Engineer: This site on an FAD-binding FR-type domain-containing protein mixes nonpolar strand surfaces with charged side chains, so a binder has to cover the former without burying the latter unpaired. How does an 84-residue minibinder approach it?

The target sequence, possibly a single domain, is: MYQIISKETLAPAIHEYEILAPKVAKKAKAGQFVILRVDENGERIPLTIADYNREAGTITIVFAEAGYSTKKLAKLNAGDAVQDFVGPLGVPSHVERFGKVVMVAGGVGVLRFSPSPGI

The starting binder is: GEEEEEELQREAEKYLPELAENLYLVIYVKGRKILKEGGFSPAVVEEFFAYLREVAESNPEILAELVEKLKNPEGFEAYMRSIQ

Predicted complex (target, then binder):
């Protein structure tokens, strides 16, 4: 179990969590990601590591409510916990693959959200 | 172990479109705050992120670099000024 230390809503339906995950925070590097499950029957949610704090043992994630799983995640609060928080993923030797991935995603409409808050 | 990490990395690759969307979301939400606090007008901030979206299609590695720079607001601002 991985405790939510803090929650901030940055915009409508966009939330920032600080997650207690000391083993992940110890190894985390910029550009890496985690895979999260809210509960044991939950879908896997891939999330970029937005920040990490090795002393506090925490990882910062940001997500938008887009489907069932992210909406369920958004209902949690500080003091609640998530079932799984696996990472850090995206090893340094795969930097090229990460770049290739963004290119493919861009070609299939990966940037579907608008900068406008009125979506 | 190493086998488990390789399996997770392979499985994570199934989620690459969602991960790329999340990566841009992180940069946009946190980066726009940095730029606004750095004195950029809202119109200029939106133009930067519209341009970033287009550049990322050609140079996807830029997004990974920007996530790193989010930890250093001065570096992030300097980078954004350099691509104008």
């Amino acid at each position: 179990m991985y405790q939510i230390i803090s929650k901030e809503t940055l915009a409508p339906a966009i939330h920032e969590y600080e997650i207690l995950a000391p083993k992940v925070a110890k190894k985390a590097k910029a550009g890496q990601f985690v895979i999260l499950r809210v509960d044991e029957n939950g879908e896997r949610i891939p999330l970029t590591i937005a920040d990490y704090n090795r002393e506090a043992g925490t990882i910062t994630i940001v997500f938008a409510e887009a489907g069932y799983s992210t909406k369920k995640l958004a209902k949690l609060n500080a003091g609640d916990a998530v079932q799984d928080f696996v990472g850090p993923l995206g090893v340094p030797s795969h930097v090229e693959r990460f770049g290739k991935v963004v290119m493919v995603a861009g070609g299939v409409g990966v940037l579907r959200f608008s900068p406008s808050p009125g979506i | 172990g190493e086998e488990e990490e390789e399996e997770l990395q392979r499985e994570a690759e199934k989620y690459l479109p969602e991960l790329a969307e999340n990566l841009y979301l992180v940069i946009y939400v946190k980066g726009r705050k940095i730029l606004k606090e750095g004195g950029f007008s809202p119109a200029v901030v939106e133009e930067f992120f519209a341009y970033l979206r287009e550049v990322a299609e050609s140079n996807p590695e830029i997004l990974a670099e920007l996530v790193e720079k989010l930890k250093n607001p001065e570096g992030f601002e300097a980078y954004m000024r350099s691509i104008q």

Analyst: Its first helix lies across the strands, with salt bridges to target K27 and E16. Every structure and outcome here is predicted by a model, and no binding has been measured. Each candidate is compared with the template, the best design so far.

Engineer: What does E18P do in helix 1, where the glutamate rests against target P46?

Analyst: Predicted binding is reduced. Proline still touches P46, but the binder shifts, perhaps because proline lacks the backbone hydrogen-bond donor a helix needs.

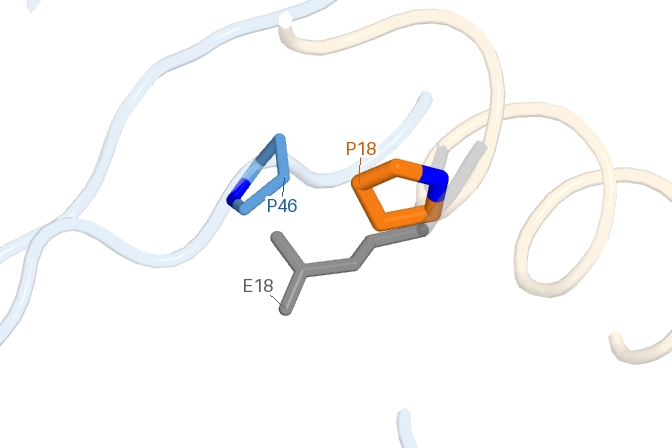
E18P near target P46, with the old side chain gray, the new one orange and the target blue. Here and below, any dashes link polar atoms that lie close in one sampled model; only those that persist from model to model count as bonds in the text.

Engineer: And L25I with V29L, further along? L25 contacts target I14, V62, F63, A64 and F113, and V29 meets target L10 and I14.

Analyst: That candidate ranks far lower. L29 keeps its partners, while I25 only grazes I14, V62 and A64. Branching near the backbone may fit poorly at 25, though neither substitution is isolated.

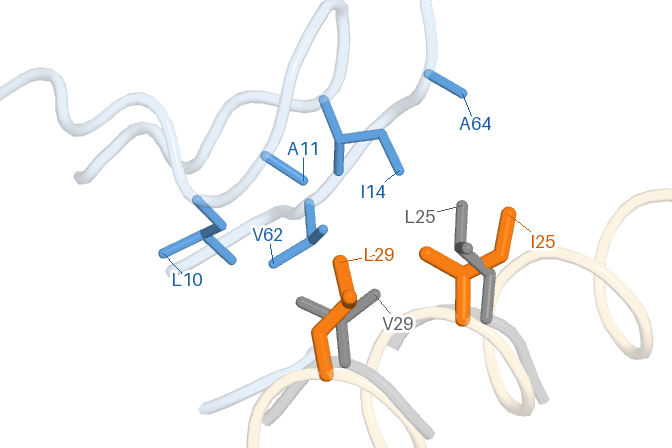
L25I and V29L beside target L10, I14, V62 and A64.

Engineer: What about L19K with K30E in the same helix? L19 lies against target F33, P46 and L47, and K30 pairs with target E16.

Analyst: Computed binding goes down sharply, and no reliable pose emerges. Plausibly the nonpolar patch disfavors lysine, E16 repels glutamate, or both.

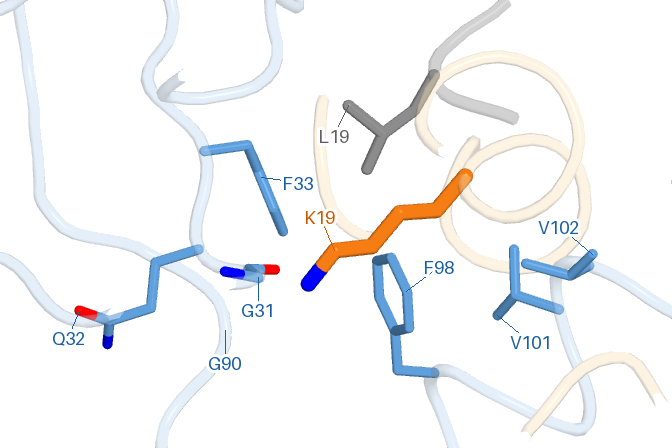
L19K overlaid on the earlier pose, near target G31, Q32 and F33.

Engineer: In helix 2, P60 touches target G99. How does P60V fare?

Analyst: Predicted binding is improved, and this becomes the template. Valine has no stable target contact, but the pose moves and binder Q9 settles against target G90. Removing proline may make helix 2 more regular.

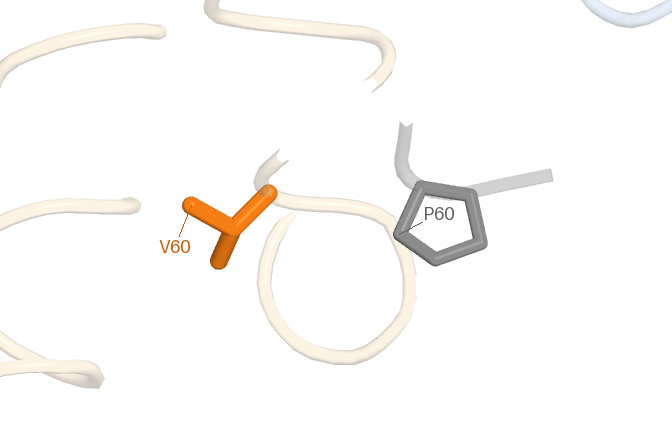
P60V, with no target residue close enough to draw.

Engineer: Its neighbor E61 has no lasting contact. What comes of E61V?

Analyst: Predicted binding is essentially unchanged, so the template stays. Valine reaches target V95 while binder Q9 loses its packing against target G90, possibly an even trade.

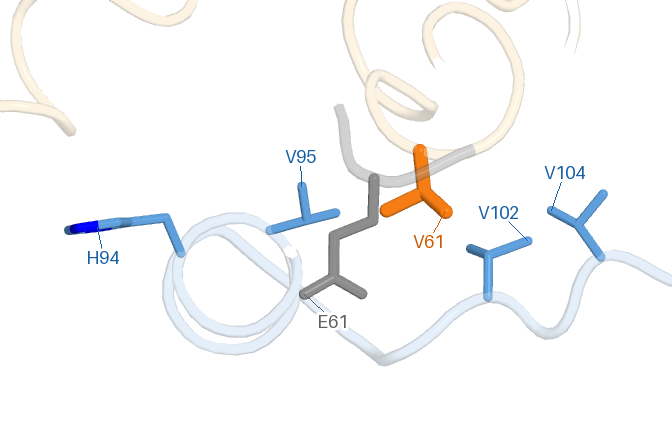
E61V near target H94 and V95.

Engineer: Take Y15Q with K71N. Y15 in helix 1 covers target I35 and P46, and K71 in helix 2 forms a salt bridge with target D51.

Analyst: The modelled interaction gets weaker. Q15 retains only P46, and N71 merely brushes target A30, A50 and D51. Losing either the ring or the charge could account for it.

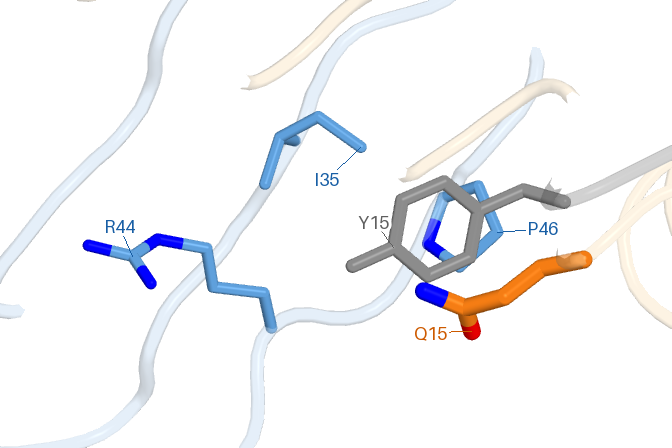
Y15Q beside target I35, R44 and P46.

Engineer: What about F48Y with K71R, both in helix 2? F48 has no regular partner, and K71 has that bridge to D51.

Analyst: This ranks higher, and both substitutions join the template. R71 keeps the bridge, contacts target A30 and Y52, and hydrogen-bonds to Y52, while Y48 makes no steady contact. Arginine's broad charged group is the likelier contributor, but the pose also shifts and the two effects cannot be separated.

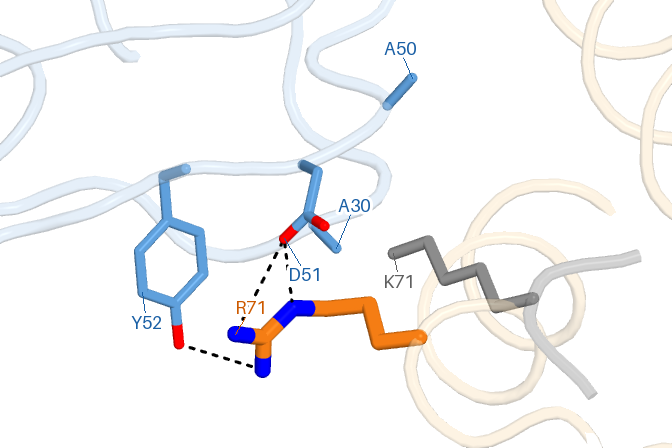
K71R with target A30, A50, D51 and Y52.

Engineer: In this template, R53 of helix 2 has no persistent contact. Does R53K matter?

Analyst: Computed binding stays level, and arginine is kept. Lysine finds no partner either, which probably explains the indifference.

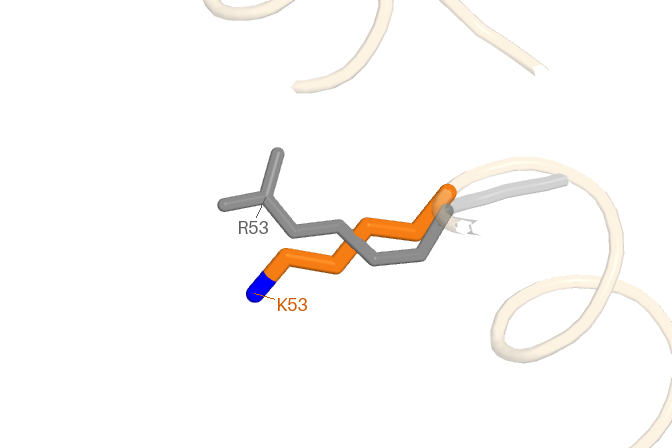
R53K, with no target residue near enough to show.

Engineer: Back in helix 1, L8 touches target I35, R44 and V86, and L19 now touches only target F33. What happens with L8Y and L19I?

Analyst: Computed binding goes down. Y8 adds target L89 and a hydrogen bond to R44, and I19 adds target P46 and L47. However, the binder moves and its E4 loses a salt bridge to R44, so the local gains may cost fit elsewhere.

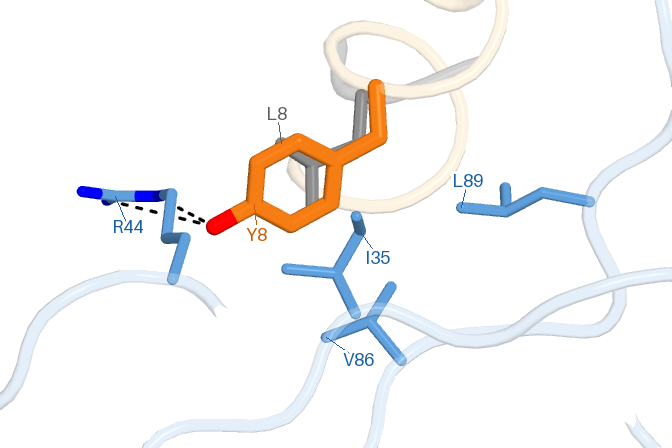
L8Y among target I35, R44, V86 and L89.

Engineer: And K30F alone, replacing the lysine paired with target E16?

Analyst: The modelled interaction gets much weaker. The ring lies against target E16 and V62, but the bridge is gone and the pose shifts. This suggests that packing cannot replace a positive charge beside that carboxylate.

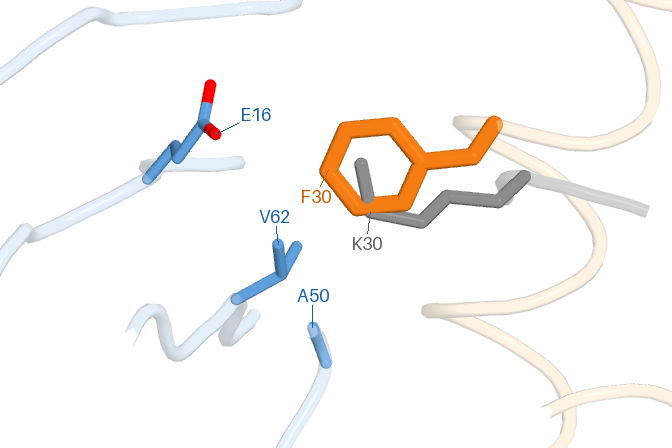
K30F near target E16, A50 and V62.

Engineer: Suppose L19I, at the contact with target F33, comes with F49L, at a helix 2 position lacking a steady partner?

Analyst: It ranks lower. I19 again adds target P46 and L47, and L49 gains nothing, while helix 2 loses contacts with target V91, S93 and A30. Isoleucine at 19 is now suspect, though it has not appeared alone.

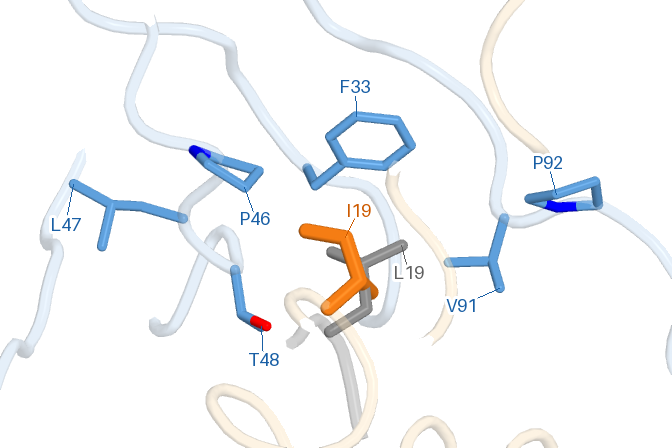
L19I beside target F33, P46 and L47.

Engineer: V29 in helix 1 leans on target I14. What does V29I give?

Analyst: The ranking hardly moves, and valine stays. Isoleucine reaches target L10 as well, so this spot seems to have room for an extra carbon without rewarding it.

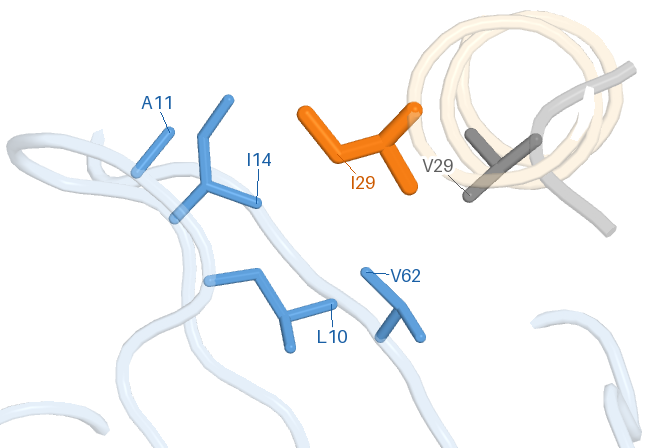
V29I near target L10 and I14.

Engineer: Nearby, V26 sits on target T48, A50 and V62, while Y28 has no stable contact. How about V26I with Y28R?

Analyst: Predicted binding is reduced. I26 keeps the same partners and R28 skims target I14, but binder A12 and L16 leave target P92. Extra bulk at 26 may displace the helix, although arginine could contribute.

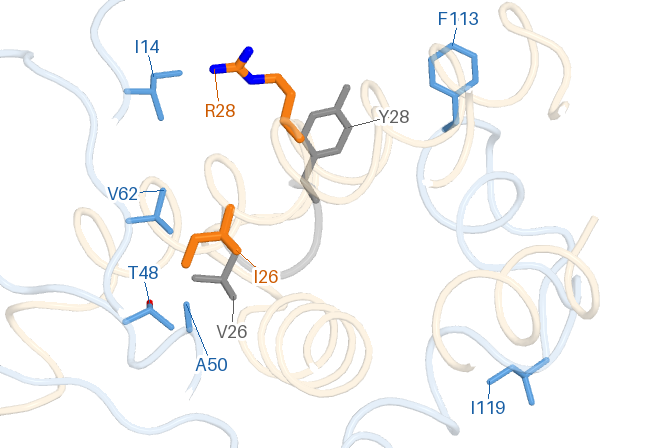
V26I and Y28R with target I14, T48, A50 and V62.

Engineer: What if V26I comes instead with E18A, shortening the side chain against target P46?

Analyst: That also ranks below the template. A18 scarcely reaches P46, I26 keeps its partners, and the same contacts with target P92 disappear. The repetition points toward crowding at 26 without proving it.

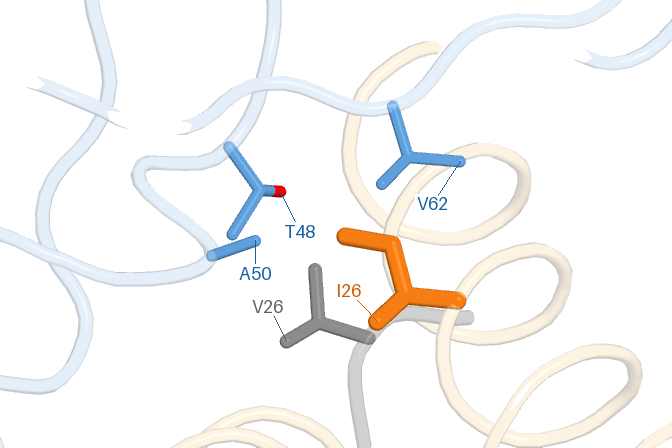
V26I against target T48, A50 and V62.

Engineer: L23, also in helix 1, rests on target T48. What is the effect of L23N?

Analyst: Computed binding goes down steeply. Asparagine touches T48 and hydrogen-bonds to it, yet the pose shifts and binder V26 loses T48. The bond probably fails to repay the cost of stripping water from an amide.

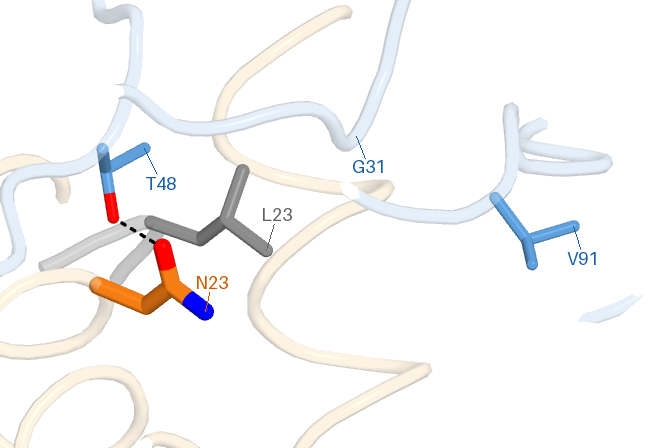
L23N near target G31, T48 and V91.

Engineer: Consider Q9V with the reversion Y48F. Q9 in helix 1 contacts target L89 and G90 and hydrogen-bonds to the G90 backbone, while Y48 has no steady partner.

Analyst: Predicted binding is greatly reduced. V9 hardly reaches L89, F48 meets target F113, and binder E5 loses its bridge to target K27. Valine's side chain cannot form the hydrogen bond, a likely cause, but the reversion may share the blame.

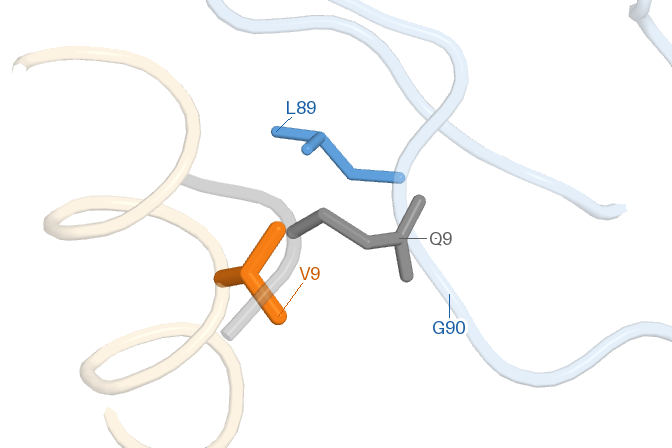
Q9V beside target L89 and G90.

Engineer: And L19R with K30G, replacing the partners of target F33 and E16?

Analyst: The candidate ranks far lower, with no dependable pose from which to read contacts. Presumably a charge suits F33 poorly, while glycine removes the salt bridge and may loosen the helix.

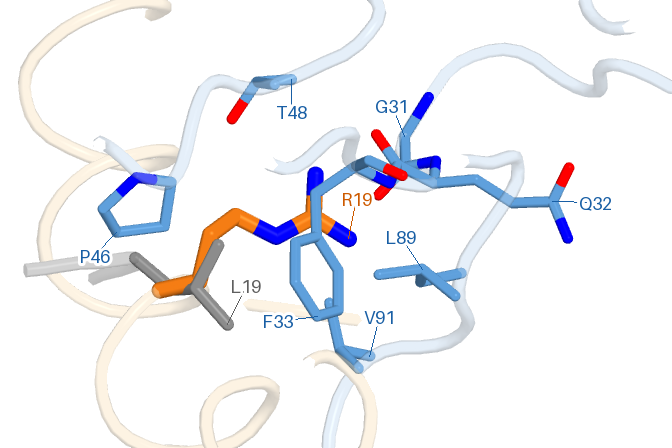
L19R overlaid on the earlier pose, near target F33, P46 and T48.

Engineer: Which design is best overall?

Analyst: The template carrying F48Y, P60V and K71R, all in helix 2, ranks far higher than the start. Its predicted interface is confident, and V60 now touches target V91.

Its sequence is: GEEEEEELQREAEKYLPELAENLYLVIYVKGRKILKEGGFSPAVVEEYFAYLREVAESNVEILAELVEKLRNPEGFEAYMRSIQ

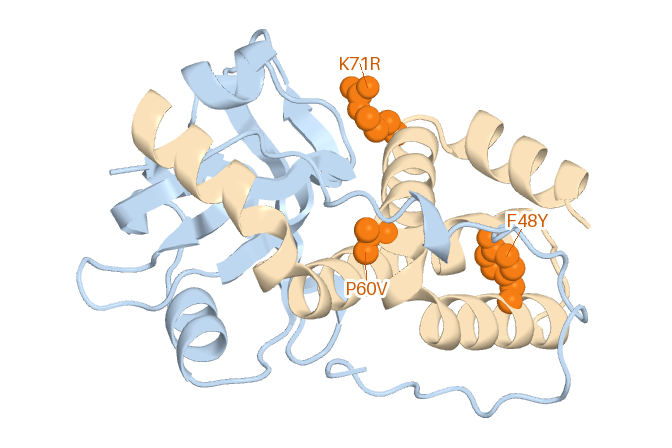
The final complex, with the target pale blue, the binder pale orange and side chains that differ from the start as orange spheres.

Engineer: So what does this target want from a binder?

Analyst: The predictions favor a closely fitted, largely nonpolar face on helix 1. Binder L8 and Y15 cover target I35, binder L19 meets target F33, binder L23 and V26 cover target T48, and binder L25 and V29 meet target I14. Position 29 accepts valine or isoleucine.

Around that face, they favor a positive charge at 30 for target E16, glutamine at 9 for the backbone of target G90, and arginine at 71 for target D51 and Y52. Valine is preferred over proline at 60. Binder N22 also hydrogen-bonds to the target backbone, and binder E4 and E5 pair with target R44 and K27, though none of these three is varied.

The predictions argue against proline at 18, asparagine at 23 and phenylalanine at 30. Less firmly, because the substitutions come in pairs, they disfavor a positive charge at 19 and isoleucine at 19, 25 or 26. An added contact seems to be worth little when it moves helix 1 off its other partners.